# Study Questions on a Nanobody Facing the TfoX N-terminal Domain

The surface covered here is a mixed one. A helix offers acidic and basic side chains, a loop next to it is rich in small residues and exposed backbone, and a neighboring sheet supplies greasy and aromatic patches with an acidic residue among them. It belongs to a TfoX N-terminal domain-containing protein from Rickettsiales, and the binder is a nanobody. Structures and rankings alike come from computation; nothing here has been measured in a laboratory. Residues are numbered sequentially along each chain.

Target sequence: MSDSYVDYILDLLSPYGNITAKRMFGGHGIYKDSVIIALIINEELYFKADGTNKEQYEKLGSSPFIYEAKGKPVVISYWQVPLEILEDTSKLPVWMEQSFEISLKILQEKNRKKKL

Starting nanobody sequence: QVQLVEYGGGSVQAGGYLRLSCVASGSISRLIWMGWYRQAPGKERELVASILGGGRIKYADSVKGRFTISRDNAKNTVYLQMNSLKPEDTAVYYCAAIDVFLDGELYWGQGTQVTVSS

This is the structural model for those sequences.
Amino acid sequence: MSDSYVDYILDLLSPYGNITAKRMFGGHGIYKDSVIIALIINEELYFKADGTNKEQYEKLGSSPFIYEAKGKPVVISYWQVPLEILEDTSKLPVWMEQSFEISLKILQEKNRKKKL
Amino acid sequence: QVQLVEYGGGSVQAGGYLRLSCVASGSISRLIWMGWYRQAPGKERELVASILGGGRIKYADSVKGRFTISRDNAKNTVYLQMNSLKPEDTAVYYCAAIDVFLDGELYWGQGTQVTVSS
Repeated sequence: MSDSYVDYILDLLSPYGNITAKRMFGGHGIYKDSVIIALIINEELYFKADGTNKEQYEKLGSSPFIYEAKGKPVVISYWQVPLEILEDTSKLPVWMEQSFEISLKILQEKNRKKKL
Repeated sequence: QVQLVEYGGGSVQAGGYLRLSCVASGSISRLIWMGWYRQAPGKERELVASILGGGRIKYADSVKGRFTISRDNAKNTVYLQMNSLKPEDTAVYYCAAIDVFLDGELYWGQGTQVTVSS
């Protein structure tokens, strides 16, 4: 089954790296060089963010993805990419690289804990 | 710090209606999730209805079609219209919310009693 939104996002991001998609979370995970950087859920793109950069999302009216499990809201650290960023070829790769660096740091810390 | 205060609780006969409101105040940036929970004596607290900042709404099956959640973003207020009330709706109703900058921390109101007599 083709997902035209996923194909659109892959085409949009492909100038900025080796970008692939895998099914997950009732949607798709988006990867740069096998490092997860984004999610697509309900035809919306979410970039990985943390305390170093989430304010830039909030200032543009963006929010983290929230789902409900066992009667409780769960907030995850993926923030909706505002349309004005998605359409701005000067900012989009910068925001994507921030997500890559955040995810790479998490992966590197996870590997350090395995060796301990 | 976010403060939530519930209004509109009380006693009604079965088949009646009540409208609850919850007003958020304090150090609020933007509420991205608001919900109503209820807890009857001896039971676990349960989510009754929720609304996201973008407007997506969910209801517990037990209240679907009878209860309506809505919000007024300008006033940081969420409402629960409760129609066709039943004795099993008797509970303390709690408002809850998440602010965008509080890392998913769930804030609670003090609760308001709803009593439905047969």

In the starting model, the binder's CDR1 residue R30 pairs with the target's E58 and reaches the loop at G61, S62 and S63. I32 and W33, also in CDR1, and L52 in CDR2 cover the target's I66. W33 and S50 hydrogen-bond to E68, while the framework residues Y37 and L47 meet G71. From CDR3, I98 and L106 pack on P73, with I98 also on V75; V100 lies against E58 and W79, F101 against E55 and E58, and D103 forms a salt bridge with K54. Each question below changes the working design, which is the best design so far.

1. What happens when the small G104, late in CDR3, becomes a large aromatic residue, G104W? The variant is a much poorer predicted binder, and the working design stays as it is. G104 makes only slight contact with the target's V75, and with tryptophan there the model finds no placement it can trust. Bulk is the likely problem: glycine has no side chain, and tryptophan has the largest of all.

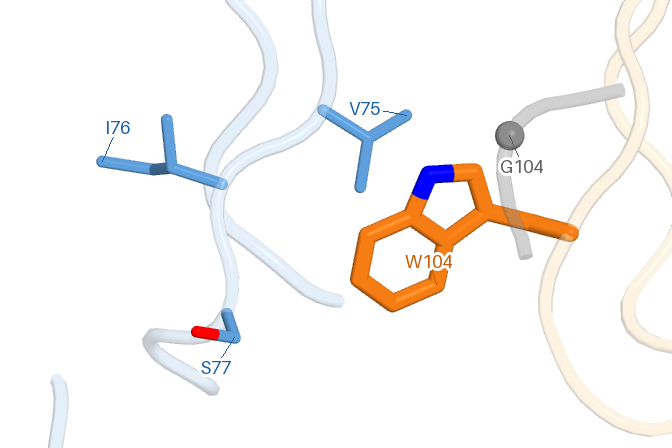
Close-up of G104W, with the old side chain in gray, the new one in orange and the target's V75, I76 and S77 in blue. The close-ups each come from a single predicted structure, whose polar contacts are dashed; only those that persist from model to model count as bonds in the text.

2. Suppose the same G104W is joined by a second CDR3 replacement, I98M: how does the pair do? It is expected to be a far weaker binder, so neither replacement is kept. I98 packs on the target's P73 and V75, but the variant has no reliable pose in which to see what M98 does. Since G104W alone already brings a large drop, this result says little about methionine at 98.

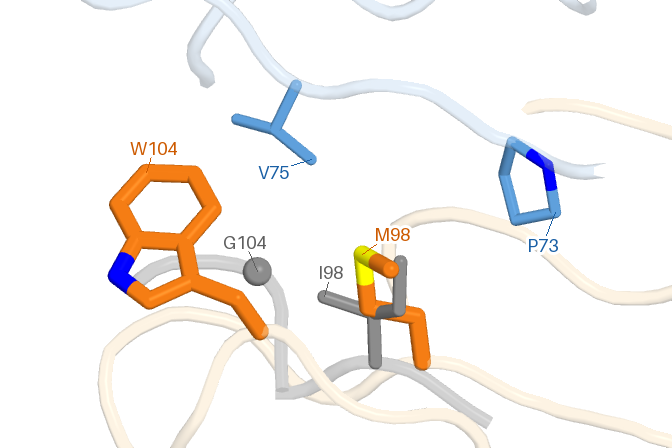
Close-up of I98M + G104W, with the target's P73 and V75.

3. Can a long, positively charged side chain take over from valine in the middle of CDR3, V100R? This variant is a much poorer predicted binder, and the working design is unchanged. V100 rests against the target's E58 and W79; the arginine version gives no dependable pose. Arginine might in principle pair with acidic E58, but a likely reason for the drop is that its size and charge suit the space beside W79 badly.

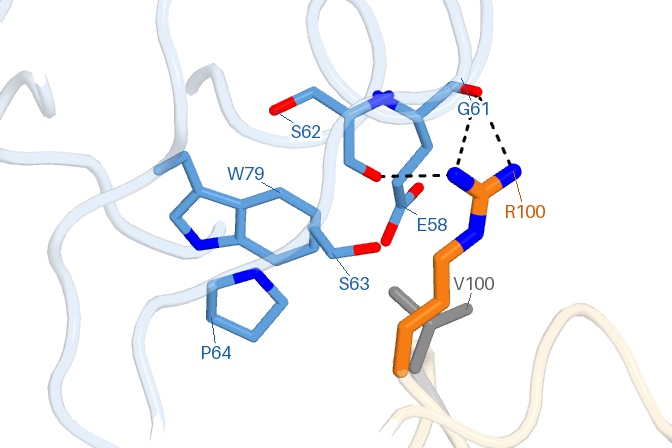
Close-up of V100R, with the target's E58, G61, S62, S63, P64 and W79.

4. What if CDR1 and CDR2 change together, R30N + L52V? The variant is expected to be a far weaker binder, and both replacements are dropped. R30 has a salt bridge with the target's E58, packing on G61 and hydrogen bonds to S63 and the backbone of S62, while L52 packs on I66. Asparagine is shorter and uncharged, so it cannot replace the salt bridge, and valine is smaller than leucine. With no trustworthy pose, the two effects cannot be separated here.

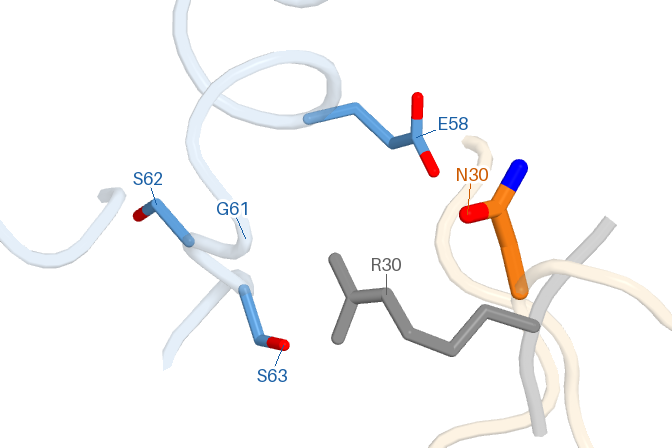
Close-up of R30N, with the variant laid onto the earlier design's pose and the target's E58, G61, S62 and S63.

5. How does CDR3 respond to a proline at position 98, I98P? It makes a poorer predicted binder, by a plain rather than a large margin, and I98 stays. The new proline still packs on the target's P73 and V75, so the direct contacts do not explain the result. Changes appear elsewhere: R30 loses its salt bridge with E58 and its hydrogen bond to S63, and V100 trades E58 for P64, while I32 gains S63. The cost may lie in that rearrangement, though the contacts do not prove it.

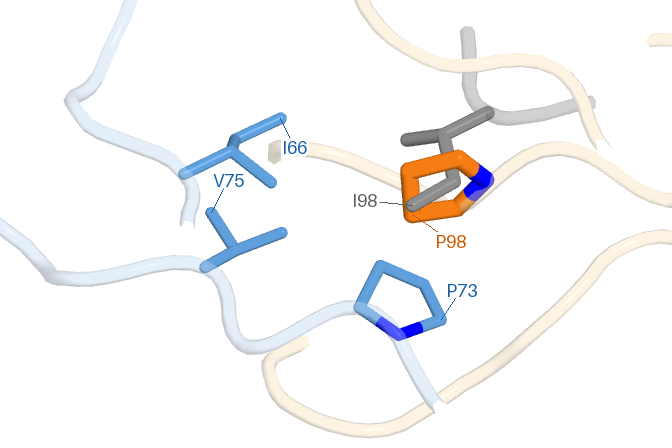
Close-up of I98P, with the target's I66, P73 and V75.

6. Does CDR3 need an aromatic ring at position 101, or will F101L serve? On its own, this replacement yields a much poorer predicted binder, and the working design keeps F101. The phenylalanine packs on the target's E55 and E58. Leucine is greasy too, but smaller and without a ring, which may leave that helix less well covered. No confident arrangement emerges for the variant, so its real contacts remain unknown.

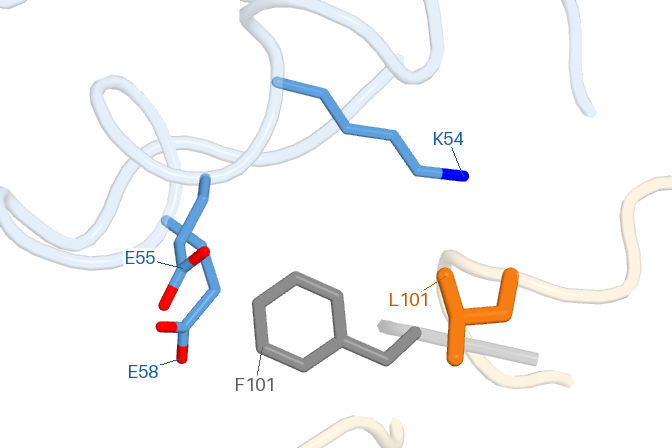
Close-up of F101L, with the variant laid onto the earlier design's pose and the target's K54, E55 and E58.

7. What does trimming one carbon from the CDR2 side chain do, in L52V alone? The variant is a poorer predicted binder, and L52 remains. Leucine packs on the target's I66, whereas valine keeps no steady contact with the target, probably because it is too short to fill the same space. This drop is smaller than the one seen for R30N + L52V, which suggests that R30N added a cost of its own.

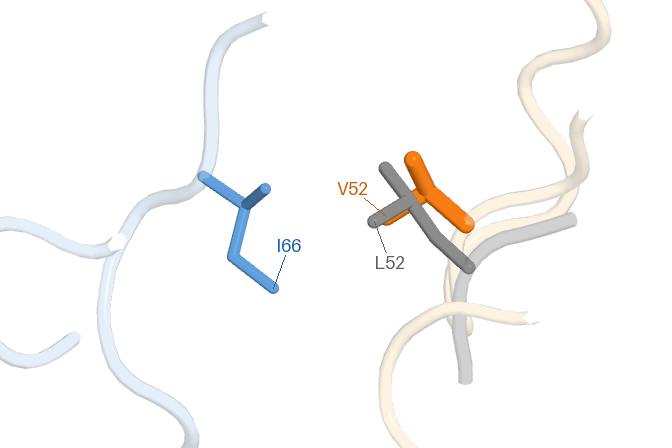
Close-up of L52V, with the target's I66.

8. If F101L returns with a replacement in CDR1, I32V, what does the pair do? Together they are expected to make a stronger binder, and both enter the working design. V32 still packs on the target's I66 but gives up P64. L101 packs on K54 and E58, and its backbone hydrogen-bonds to K54; the contact with E55 goes, as does R30's salt bridge with E58. F101L failed alone, so its value seems to depend on V32. I32V was not tried alone, and the contacts do not show why the pair works.

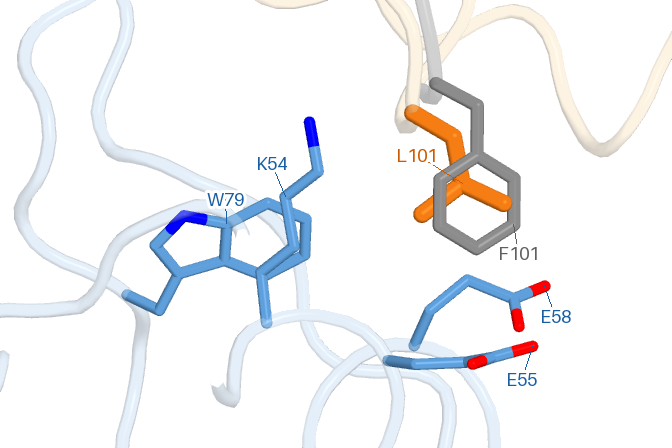
Close-up of F101L, with the target's K54, E55, E58 and W79.

9. Next to that leucine sits another, L102. What if it becomes glycine, L102G? The variant is a much better predicted binder, and G102 joins the working design. Neither the old leucine nor the new glycine holds any steady contact with the target, so the contacts do not explain the gain. One possibility is that a bulky, greasy side chain with no partner on the target was a burden, and glycine removes it.

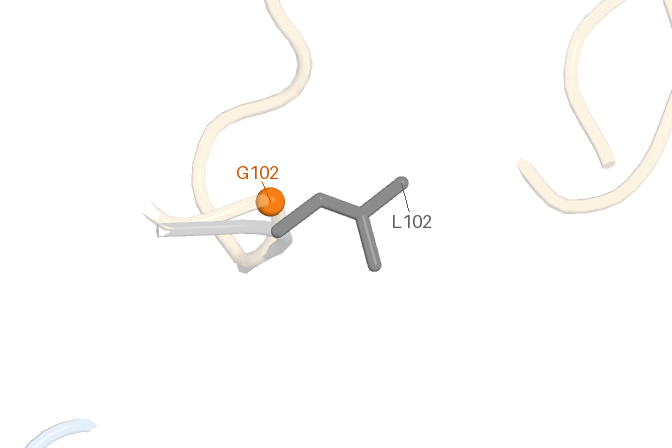
Close-up of L102G, where no target residue is close enough to be drawn.

10. How much of the side chain at the end of CDR3 is needed? L106A puts it to the test. The result is expected to be a far weaker binder, and L106 is retained. A106 still packs on the target's P73, but with much less greasy surface, which is the likely root of the trouble. Y37 now packs on E68, G71 and K72, while three other contacts vanish: S29's hydrogen bond to E58, V32's packing on I66 and W33's hydrogen bond to E68.

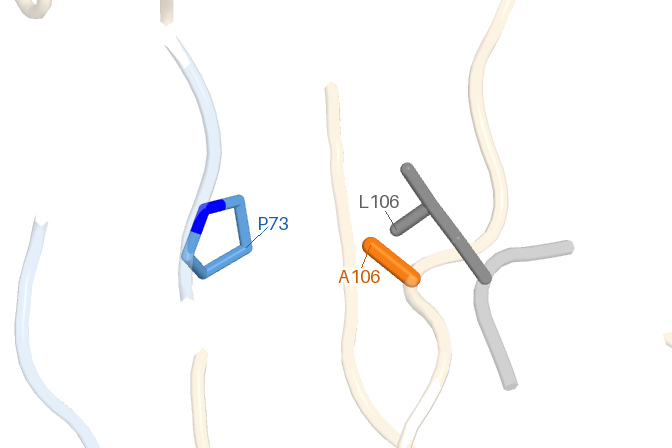
Close-up of L106A, with the target's P73.

11. Can a neutral polar residue stand in for an acidic one in CDR3, as in D103Q? This one is a poorer predicted binder, so the aspartate stays. D103 forms a salt bridge with the target's K54, and Q103 only grazes that lysine. The lost charge is the probable reason, since glutamine cannot form a salt bridge. V100 also loses its packing on S63, and L101 its packing on K54.

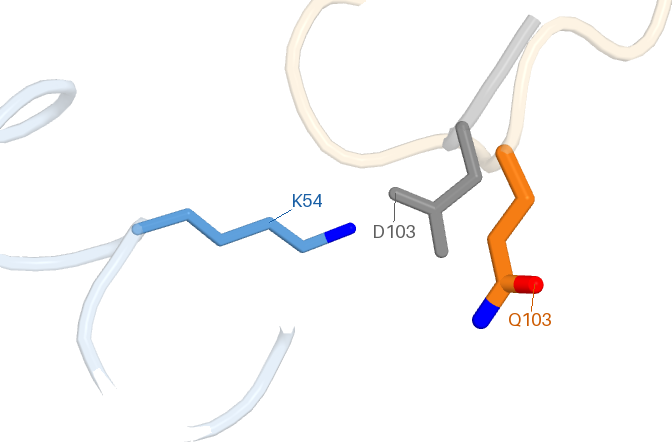
Close-up of D103Q, with the target's K54.

12. What becomes of CDR1 when its arginine is swapped for proline, R30P? The variant is expected to be a much weaker binder, and R30 holds its place. In the working design R30 packs on the target's G61 and hydrogen-bonds to S63 and to the backbone of S62. Proline's side chain has no polar group to make such bonds, a likely cause of the loss. The model offers no pose firm enough to show more.

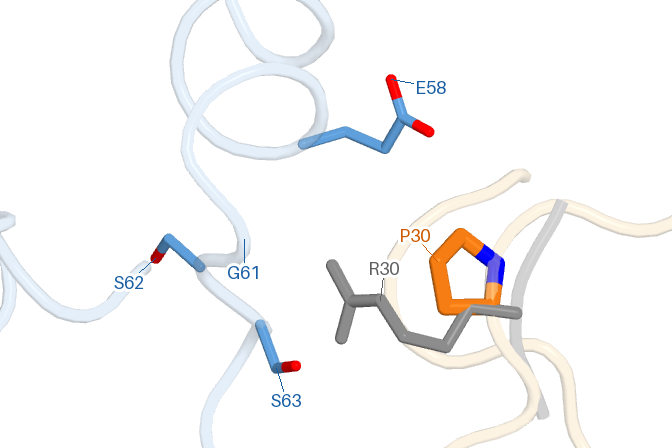
Close-up of R30P, with the variant laid onto the earlier design's pose and the target's E58, G61, S62 and S63.

13. Would a second arginine beside R30 help, through S29R? Far from it: the variant is a much poorer predicted binder, and S29 is kept. The serine hydrogen-bonds to the target's E58. R29, despite carrying the opposite charge to E58, finds no steady contact, and the whole binder shifts. R30 loses G61, S62 and S63, while Y37 gains E68 and P73 and L47 gains E68. Arginine may simply be too large for this spot.

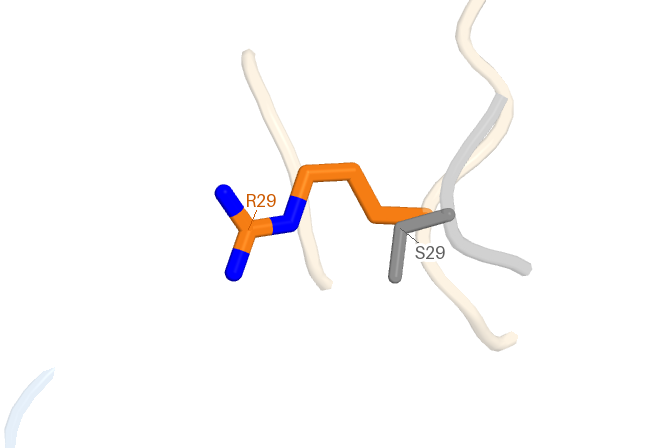
Close-up of S29R, with the old binder laid onto the new pose and no target residue close enough to be drawn.

14. What follows from changing an aromatic residue in CDR1 and a greasy one in CDR3 together, W33F + V100I? The pair is expected to be a far weaker binder, and neither replacement is carried forward. F33 keeps the target's P73 but loses I66 and the hydrogen bond to E68, which a phenylalanine side chain cannot make. I100 holds W79 and exchanges S63 for E58 and P64. L47 also leaves G71, and S50 loses its hydrogen bond to E68. The lost polar contact may matter, but the blame cannot be divided.

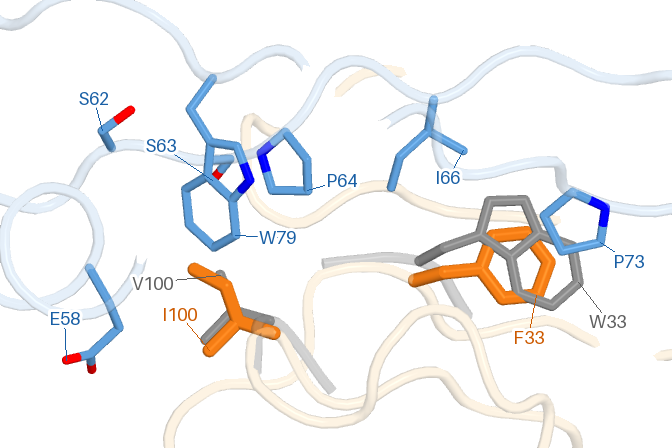
Close-up of W33F + V100I, with the target's E58, S62, S63, P64, I66, P73 and W79.

15. Leucine now occupies position 101 in CDR3; is the shorter valine as good, L101V? It gives a poorer predicted binder, and L101 stays. The leucine packs on the target's K54 and E58, and its backbone hydrogen-bonds to K54. V101 merely brushes E58, probably because it is smaller. Two neighboring contacts also go: S29 with E58 and V100 with S63.

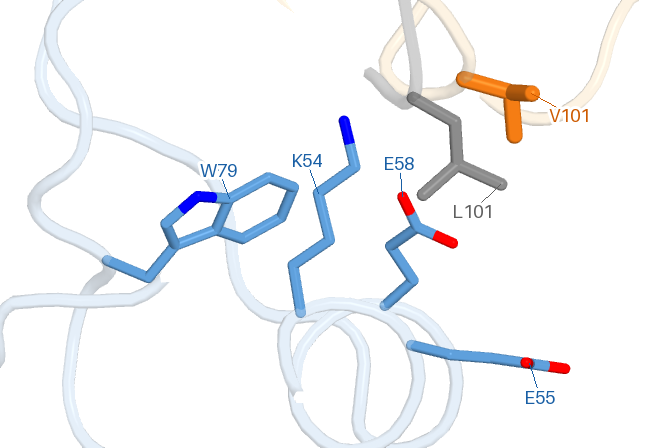
Close-up of L101V, with the target's K54, E55, E58 and W79.

16. Position 104 comes up again, this time with histidine, G104H. How does it compare? The variant is a poorer predicted binder, though the drop is smaller than the one G104W brought to the earlier working design. G104 is kept. H104 packs on the target's V75, a firmer contact than glycine made, yet L101 loses its backbone hydrogen bond to K54. Added bulk may again be disturbing CDR3, at a price the new contact does not repay.

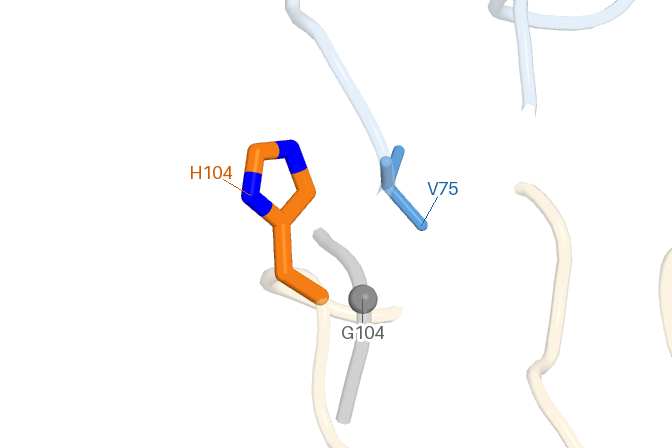
Close-up of G104H, with the target's V75.

17. What if two CDR1 positions change at once, R30Q + V32P? The combination is expected to be a much weaker binder, and the working design carries on without it. Q30 retains the target's G61 and the hydrogen bond to the backbone of S62, but not the one to S63. P32 still packs on I66, and L101 loses its packing on K54. These losses look modest beside so large a drop, so the contacts explain it only in part, and the two replacements cannot be told apart.

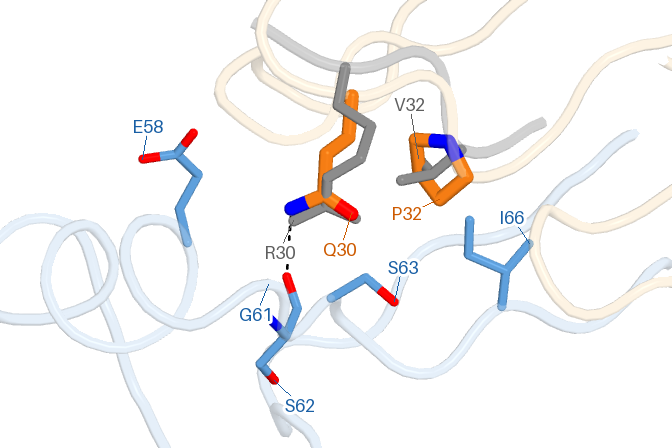
Close-up of R30Q + V32P, with the target's E58, G61, S62, S63 and I66.

18. Can serine replace the CDR1 arginine while isoleucine replaces the last CDR3 leucine, R30S + L106I? This is a much poorer predicted binder, and both original residues remain. R30 serves the target's G61, S62 and S63, and L106 packs on P73. Serine is far shorter than arginine, so lost reach is a fair guess. Still, the variant settles into no credible pose, and the share due to L106I is unknown.

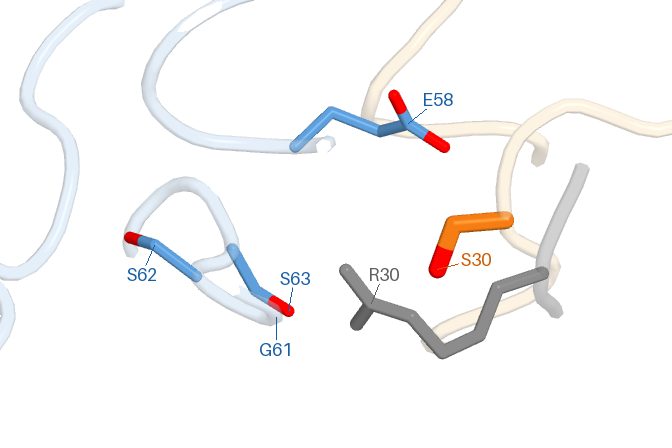
Close-up of R30S, with the variant laid onto the earlier design's pose and the target's E58, G61, S62 and S63.

19. Finally, how does position 29 in CDR1 take a large aromatic residue, S29W? The variant is expected to be a far weaker binder, and S29 stays. W29 hardly meets the target's E58, where the serine had a hydrogen bond. R30 regains a salt bridge with E58, but V100 loses S63. As with arginine, size is the likely fault at this position, and the recovered salt bridge does not make up for it.

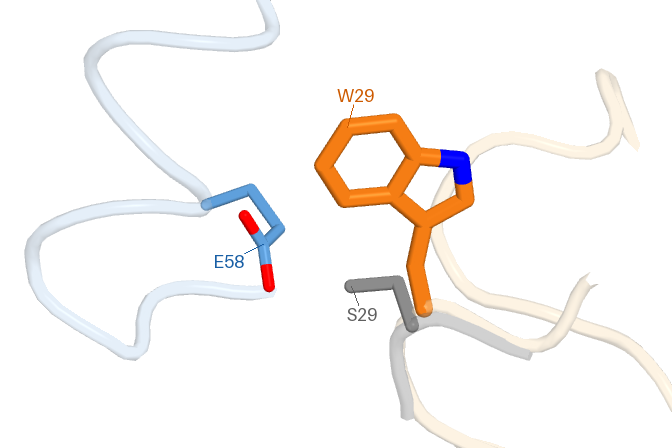
Close-up of S29W, with the target's E58.

The best design overall is therefore the one reached with L102G. It differs from the start by I32V, F101L and L102G, and it is a much better predicted binder than the starting nanobody.

Final nanobody sequence: QVQLVEYGGGSVQAGGYLRLSCVASGSISRLVWMGWYRQAPGKERELVASILGGGRIKYADSVKGRFTISRDNAKNTVYLQMNSLKPEDTAVYYCAAIDVLGDGELYWGQGTQVTVSS

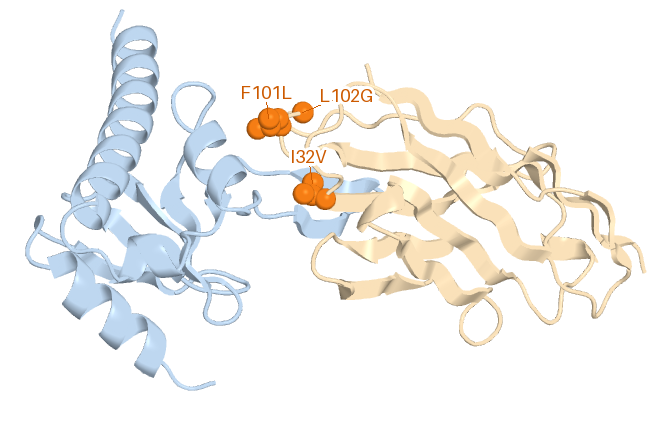
The whole final complex, with the target in pale blue, the binder in pale orange and the side chains that differ from the start as orange spheres.

What does this target want from a binder? At the helix, the predictions favor an acidic residue at 103 to pair with the target's K54, and a leucine at 101 to pack on K54 and E58. That leucine helped only alongside V32, and valine in its place did worse. Beside the helix, position 29 favors a small polar residue near E58; both large replacements cost a great deal.

For the loop at G61, S62 and S63, the predictions favor arginine at 30. Proline alone brought a large drop, while asparagine, glutamine and serine were tried only with other replacements, so their separate costs are less certain.

Over the sheet, greasy side chains of the right size are favored: L52 for I66, I98 for P73 and V75, V100 for W79, and L106 for P73. Shortening L52 or L106 hurt, as did arginine at 100 and proline at 98. W33 appears useful for both its ring and its hydrogen bond to E68, but it was changed only together with V100. S50, Y37 and L47 also touch the target and were never tested.

At 102 and 104, the predictions favor glycine. Avoid bulk at 104 even when it gains a contact, and do not assume that a residue without contacts is harmless, since replacing L102 brought a large predicted gain. The broader lesson is to judge a replacement in its setting: F101L did badly alone and well with I32V.